Scientist: What surface of the target does the binder cover?

Colleague: A largely hydrophobic, helical face of a YtxH domain-containing protein from Candidatus Magasanikbacteria, with charged residues along its rim. The structures and outcomes we discuss are computed, plausible but untested by experiment.

Scientist: The target sequence is MGKFKKGLFLGGLIGAGLTWMSTTKKGREVRDEILDKAAEVYEDLKKKVMASEQYKKMTKSQFVSMVRDTVDKYAAKNGLADNVKTMMVKLVSAQWDRLRKEIAEKK

The starting 72-residue minibinder is SFRRRLNRAVAEAERLIEEARREGATESAKRRAVRRIIRIFSREAKRSKGDEEEERILMNQFMELILLLEGQ

Backbone model:
Amino acid sequence: MGKFKKGLFLGGLIGAGLTWMSTTKKGREVRDEILDKAAEVYEDLKKKVMASEQYKKMTKSQFVSMVRDTVDKYAAKNGLADNVKTMMVKLVSAQWDRLRKEIAEKK
Amino acid sequence: SFRRRLNRAVAEAERLIEEARREGATESAKRRAVRRIIRIFSREAKRSKGDEEEERILMNQFMELILLLEGQ
Repeated sequence: MGKFKKGLFLGGLIGAGLTWMSTTKKGREVRDEILDKAAEVYEDLKKKVMASEQYKKMTKSQFVSMVRDTVDKYAAKNGLADNVKTMMVKLVSAQWDRLRKEIAEKK
Repeated sequence: SFRRRLNRAVAEAERLIEEARREGATESAKRRAVRRIIRIFSREAKRSKGDEEEERILMNQFMELILLLEGQ
């Protein structure tokens, strides 16, 4: 389990749903798989943003576009269902404030 | 019989989503809808008694419904 899952913000409707899913064996398996995939995308985007100095000028909207593009490519390569793809986009996009905080603490 | 339980659960959840939309799709209305949908799917998950295929199908449909509700 990566750092992403340890500090993941799961508020709102998506968070409530994922919390409930973890109450069954199959639901927990699906939840963990989604979170693992989302963590992979988040860490990849974090590296790209940090390396490019993009973080100085990037807006939330630009971050969400990057997330969507990355998840679309990931989903096409791995054959992910549309609902999983959408869930990943929402989960990673919700981490924008966390990303900005982590960048500020490193600089 | 599982198919009938699933269809009934989905139909009931869709009614709750439409109700939330008619109430203005506010945060409060959506939260109430989520609680009720969770209750429906909890009941159906229990009735499946650990059947992995039924649980998988229930989880997939649940995700569809939550995303539909969230996107209002």

The first step changes binder Ser42 to Met, Phe62 to Tyr and Ile66 to Lys. What do those residues touch?

Colleague: Ser42 hydrogen-bonds to target Trp20, Phe62 rests on Gly17, Trp20 and Met21, and Ile66 grazes Leu13 and Ile14. The variant is predicted to bind far worse, with no reliable placement. Polar groups may be costly on this greasy surface.

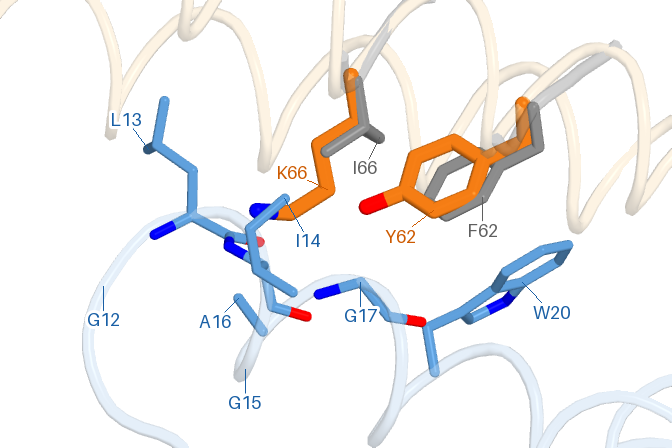
Phe62 to Tyr and Ile66 to Lys, overlaid on the parent's pose near target Leu13, Ile14 and Trp20, with old side chains gray, new ones orange and target residues blue. Only one of the repeated predictions is pictured each time, with dashes for its possible hydrogen bonds; the description keeps to bonds found in a majority of the models.

Scientist: What about Lys30 to Tyr with Glu55 to Leu?

Colleague: Lys30 leans on target Leu13, while Glu55 touches Lys26 and hydrogen-bonds to its backbone. Predicted affinity falls sharply. The binding mode becomes uncertain, and neither edit can be singled out.

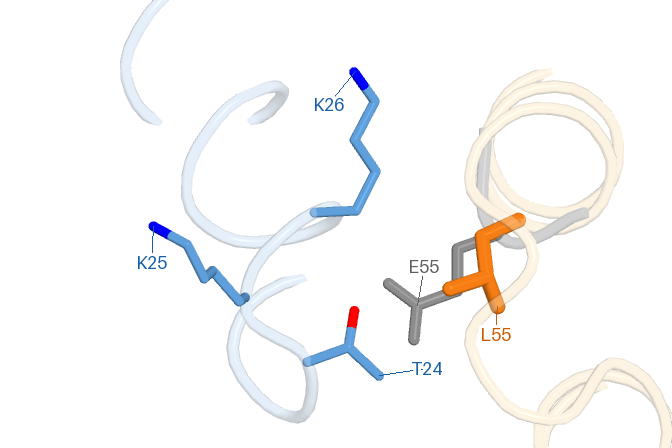
Glu55 to Leu beside target Thr24, Lys25 and Lys26.

Scientist: And Lys30 to Ile alone, at that Leu13 contact?

Colleague: It is a much poorer predicted binder. Ile still reaches Leu13, and binder Glu55 loses its backbone hydrogen bond, but that hardly explains so large a drop.

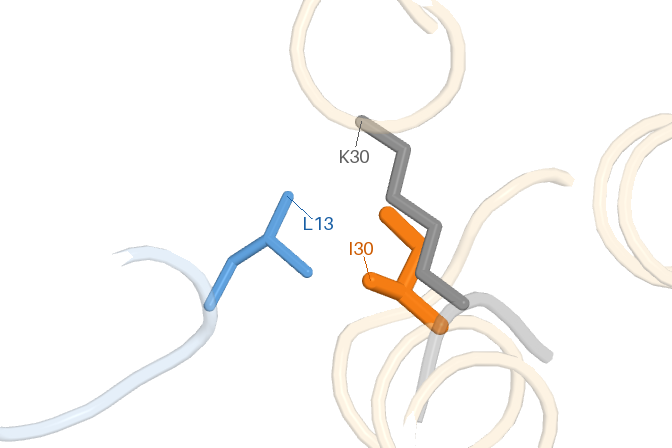
Lys30 to Ile beside target Leu13.

Scientist: How about Glu55 to Gln, Asn60 to Gln and Phe62 to Met?

Colleague: Glu55 holds target Lys26, Asn60 hydrogen-bonds to Asn83, and Phe62 covers Gly17, Trp20 and Met21. The set is predicted to destabilize the complex greatly, leaving no dependable pose. Losing the flat ring over glycine could contribute.

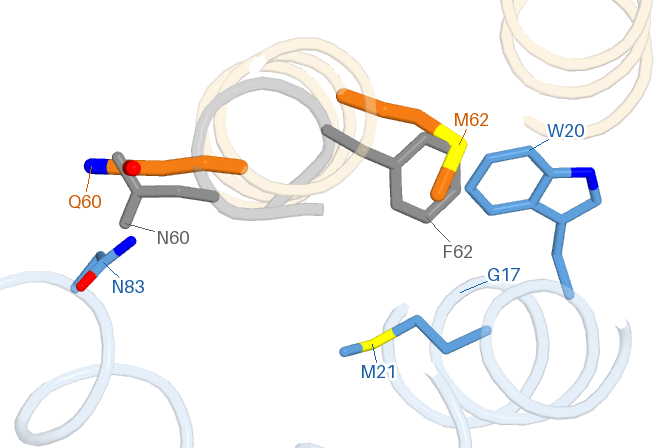
Phe62 to Met and Asn60 to Gln near target Gly17, Trp20, Met21 and Asn83.

Scientist: Next comes Arg31 to Phe, Glu52 to Asp and Met63 to Phe.

Colleague: Arg31 brushes target Leu13, Glu52 forms a salt bridge with Lys25, and Met63 touches Met21, Val30 and Met87. This variant is predicted to bind better and becomes the parent sequence. Phe31 meets target Gly12 and Leu13, Asp52 lies against Lys26, and Phe63 nestles among Leu18, Met21, Ile34, Leu35, Met87 and Leu91. Binder Arg56 gains salt bridges to target Glu29 and Glu33, while binder Ser42, Glu55 and Asn60 lose hydrogen bonds. Filling that hydrophobic pocket plausibly helps, though the edits share the credit.

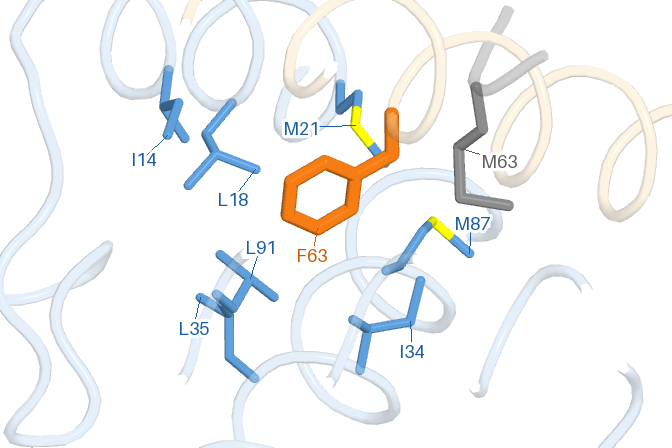
Met63 to Phe among target Leu18, Met21, Ile34, Leu35, Met87 and Leu91.

Scientist: What does Asn60 to Leu do?

Colleague: Asn60 now rests against target Met87. With the edit, predicted affinity rises, and Leu60 is carried forward. It contacts target Val30 and Ile34, and binder Arg56 parts from Glu29 and from the like charge of Lys26. Leucine probably suits these nonpolar neighbours better than an amide that has lost its hydrogen bond.

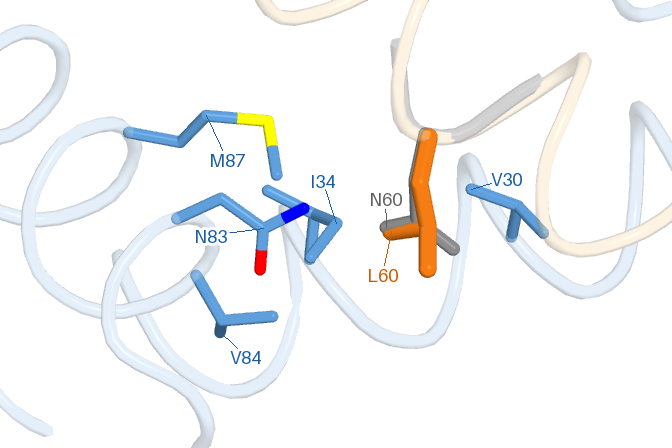
Asn60 to Leu near target Val30, Ile34 and Met87.

Scientist: And Ile38 to Lys?

Colleague: Ile38 sits against target Trp20. Predicted binding is essentially unchanged, so the parent sequence keeps Ile. Lysine also touches the ring, presumably through its hydrocarbon stem.

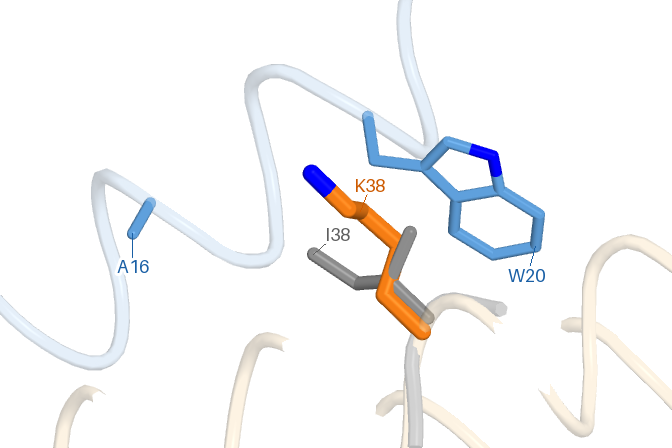
Ile38 to Lys beside target Ala16 and Trp20.

Scientist: What about Asp52 to Ile with Glu70 to Val?

Colleague: Asp52 adjoins target Lys26, and Glu70 lies along Leu13 and Ile14. The pair is predicted to bind much worse, without a trustworthy pose. Removing acids may hurt against this lysine-rich target, but the cause is unresolved.

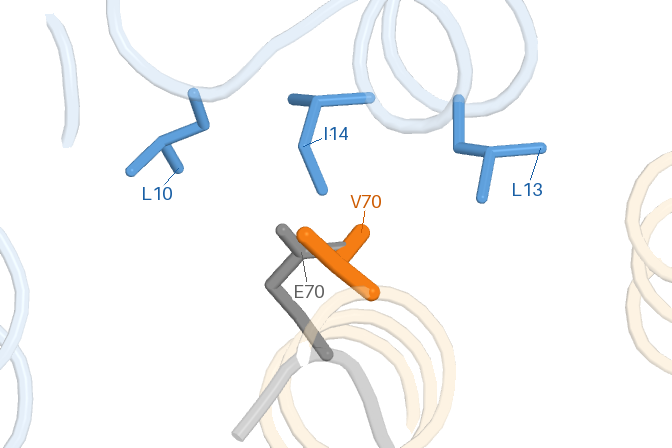
Glu70 to Val near target Leu10, Leu13 and Ile14.

Scientist: Then Phe41 to Gln with Phe63 to Tyr?

Colleague: Phe41 touches target Trp20, and Phe63 occupies the pocket of Leu18, Met21, Ile34 and Met87. Predicted affinity drops steeply, and the binder's position becomes unclear. Losing an aromatic contact or burying a hydroxyl could each be responsible.

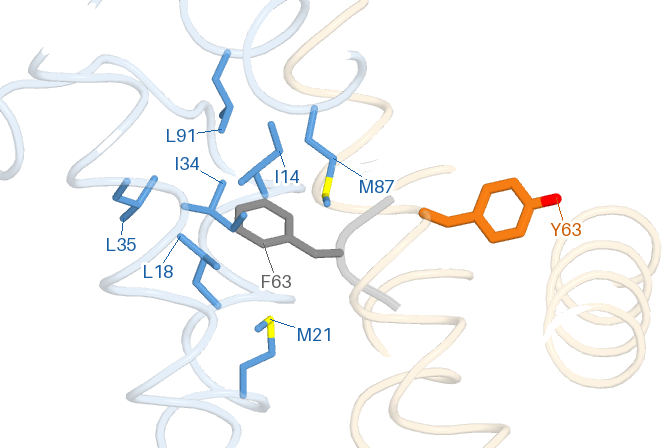
Phe63 to Tyr, overlaid on the parent's pose among target Leu18, Met21, Ile34 and Met87.

Scientist: How does Ser42 to Leu with Leu60 to Arg fare?

Colleague: Ser42 abuts target Trp20, and Leu60 covers Val30 and Ile34. The result is a far poorer predicted binder with no credible docking. Arginine would bring charge to a nonpolar patch, although crowding at position 42 may also matter.

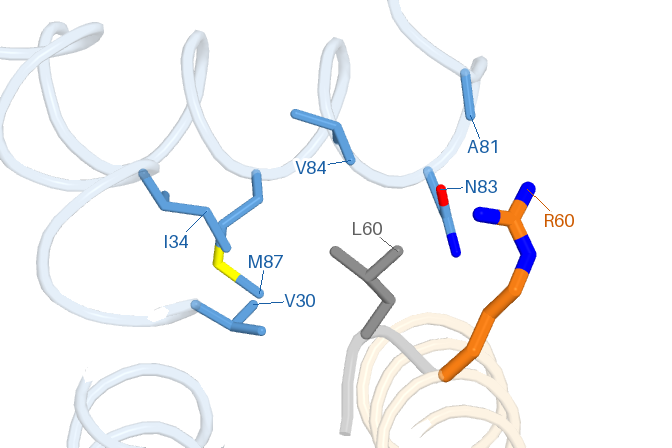
Leu60 to Arg near target Val30, Ile34 and Met87.

Scientist: And Glu19 to Gln with Val34 to Leu?

Colleague: Glu19, in the binder's first helix, has no lasting target contact, and Val34 touches target Leu13. These edits are predicted to stabilize the complex, and both join the parent sequence. Leu34 spans target Leu13, Ala16 and Gly17, and binder Phe63 regains Leu91. Gln19 stays off the interface, so leucine's longer reach toward those small residues is the likelier cause, though it is not isolated.

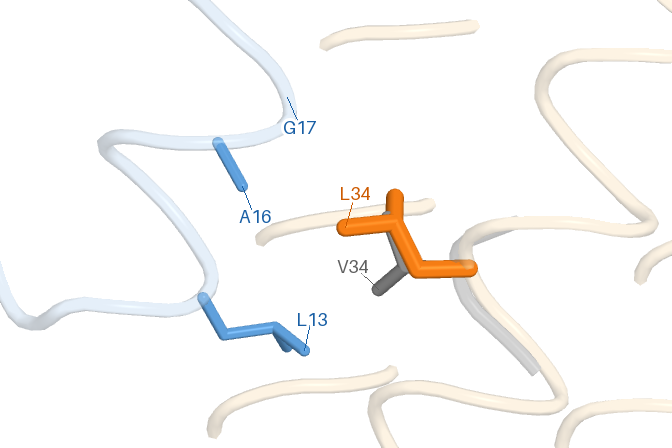
Val34 to Leu beside target Leu13, Ala16 and Gly17.

Scientist: What of Ser42 to Glu with Leu67 to Tyr?

Colleague: Ser42 borders target Trp20, and Leu67 contacts Ile14, Met87 and Leu91. The variant is predicted to bind far worse. Glu42 still touches Trp20, but Tyr67 loses Met87. The ring may fit poorly, or position 42 may need to stay small.

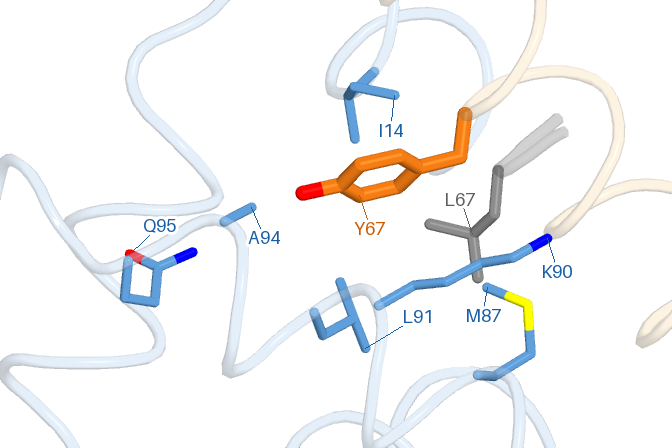
Leu67 to Tyr near target Ile14, Met87 and Leu91.

Scientist: Now Leu34 to Trp, Met59 to Leu and Ile66 to Asp?

Colleague: Leu34 covers target Leu13, Ala16 and Gly17. Met59 threads among Trp20, Met21, Lys26, Gly27 and Val30, and Ile66 meets Ile14 and Gly17. Predicted affinity plunges, and no arrangement is convincing. Added bulk, branching and buried charge are all suspects.

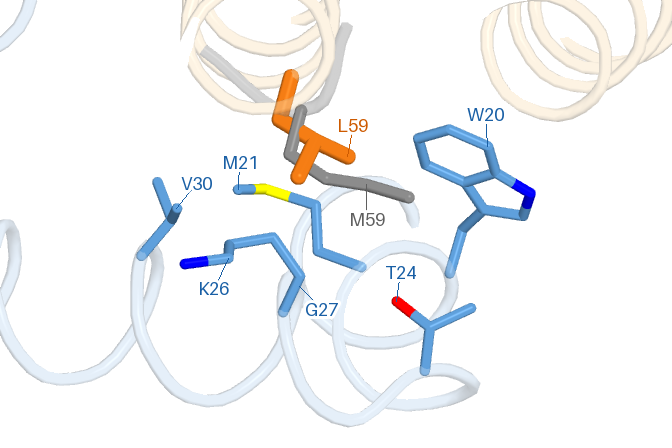
Met59 to Leu among target Trp20, Met21, Lys26, Gly27 and Val30.

Scientist: And Leu34 to Tyr alone, over the same Leu13, Ala16 and Gly17?

Colleague: That is predicted to destabilize the complex severely. Tyrosine keeps those contacts and hydrogen-bonds to the backbone of Ala16. Binder Ser42 and Glu70 gain hydrogen bonds too, but Phe41 loses target Trp20 and Ile66 loses Gly17. The ring probably displaces nearby packing, at a cost the new bonds cannot repay.

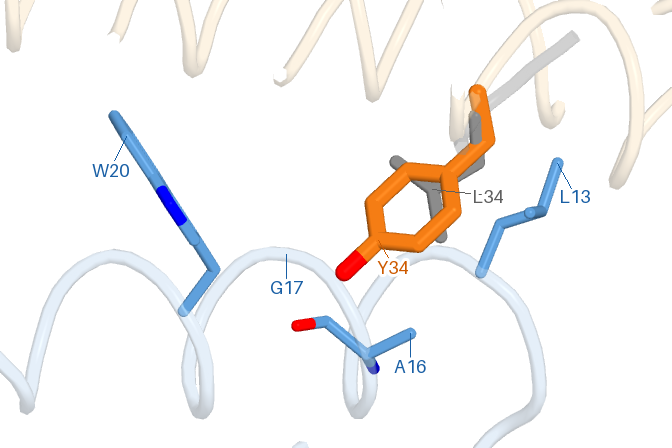
Leu34 to Tyr near target Leu13, Ala16, Gly17 and Trp20.

Scientist: How about Ile38 to Asn with Phe63 to Ile?

Colleague: Ile38 flanks target Trp20, and Phe63 fills the pocket reaching Leu18 and Leu91. This is a much poorer predicted binder. Asn38 keeps Trp20, but Ile63 loses both leucines and picks up Asn83, while binder Phe41 and Ser42 slip off Trp20. An underfilled pocket may let the binder shift, though Asn38 could contribute.

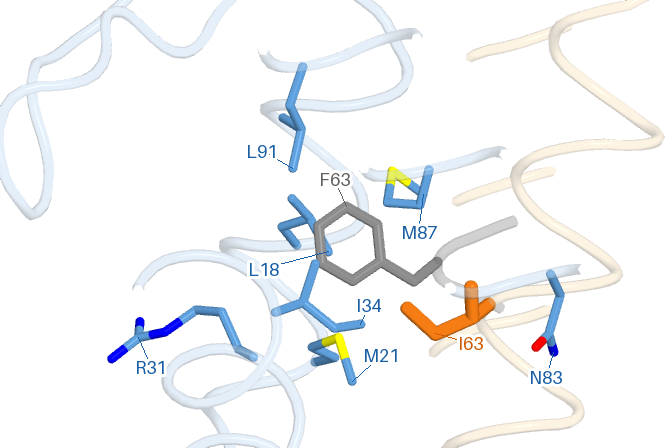
Phe63 to Ile among target Leu18, Met21, Ile34, Met87 and Leu91.

Scientist: And Phe31 to Val?

Colleague: Phe31 rests on target Leu13. Predicted affinity holds about level, and Phe stays. Valine only skims Leu13, suggesting that this contact adds little.

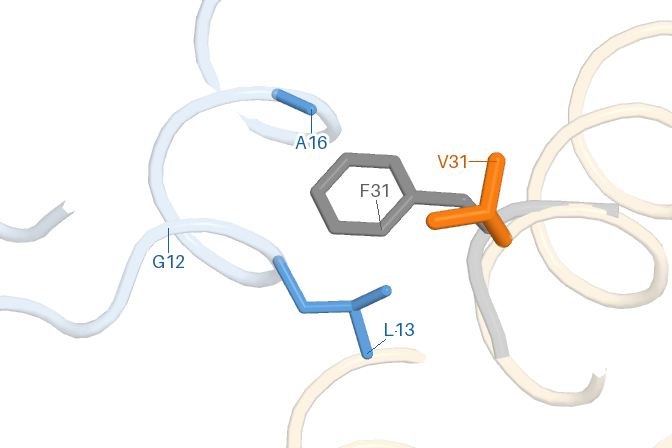
Phe31 to Val near target Gly12, Leu13 and Ala16.

Scientist: What about Ile66 to Leu?

Colleague: Ile66 touches target Ile14 and Gly17. The variant is predicted to bind about equally, so Ile remains. Leucine keeps both contacts and adds Leu13, apparently serving the same hydrophobic role.

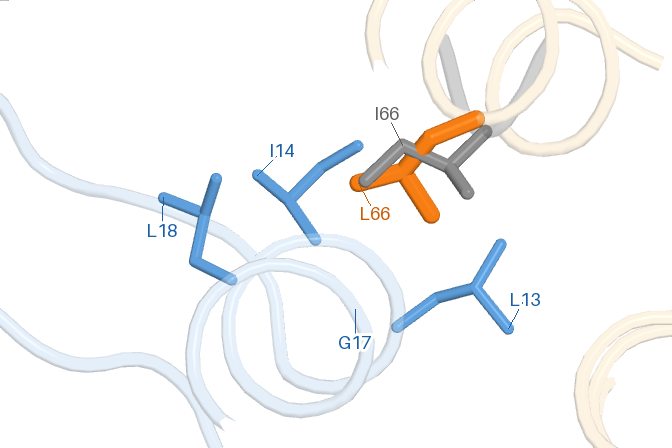
Ile66 to Leu near target Leu13, Ile14 and Gly17.

Scientist: Which design comes out best overall?

Colleague: The one carrying Gln19, Phe31, Leu34, Asp52, Leu60 and Phe63. It is predicted to bind far better than the start, with a confidently modelled interface.

Its sequence is SFRRRLNRAVAEAERLIEQARREGATESAKFRALRRIIRIFSREAKRSKGDDEEERILMLQFFELILLLEGQ

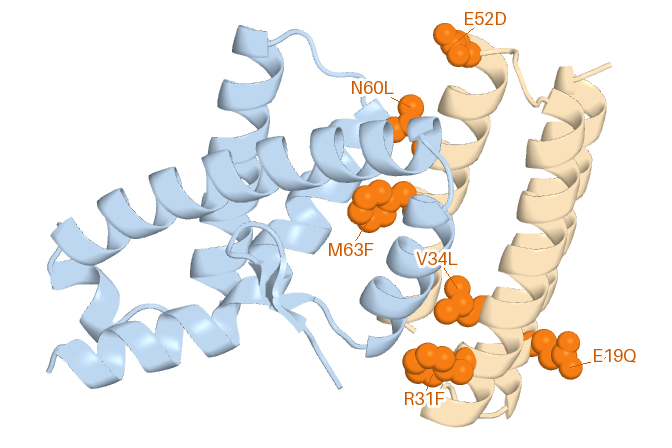
The final complex, with the target pale blue, the binder pale orange and side chains that differ from the start as orange spheres.

Scientist: So what does this target want from a binder?

Colleague: The predictions favor close hydrophobic packing from the binder's second and third helices. That means Phe63 in the pocket between target Leu18, Met21, Ile34, Met87 and Leu91, Leu60 over Val30 and Ile34, and a mid-sized aliphatic such as Leu34 over Ala16 and Gly17. The best design also surrounds target Trp20 with Phe41, a small Ser42, flexible Met59 and Phe62, and sets Leu67 against Met87, although these were only varied alongside other edits. Its rim keeps Lys30 on Leu13, acids near Lys26, and Arg56 paired with Glu33.

There is latitude for Val at binder position 31, Lys at 38 and Leu at 66. The predictions argue against Ile at 30, large rings at 34, and trading packing for hydrogen bonds. More tentatively, they disfavor charges or hydroxyls at core positions 60, 62, 63, 66 and 67.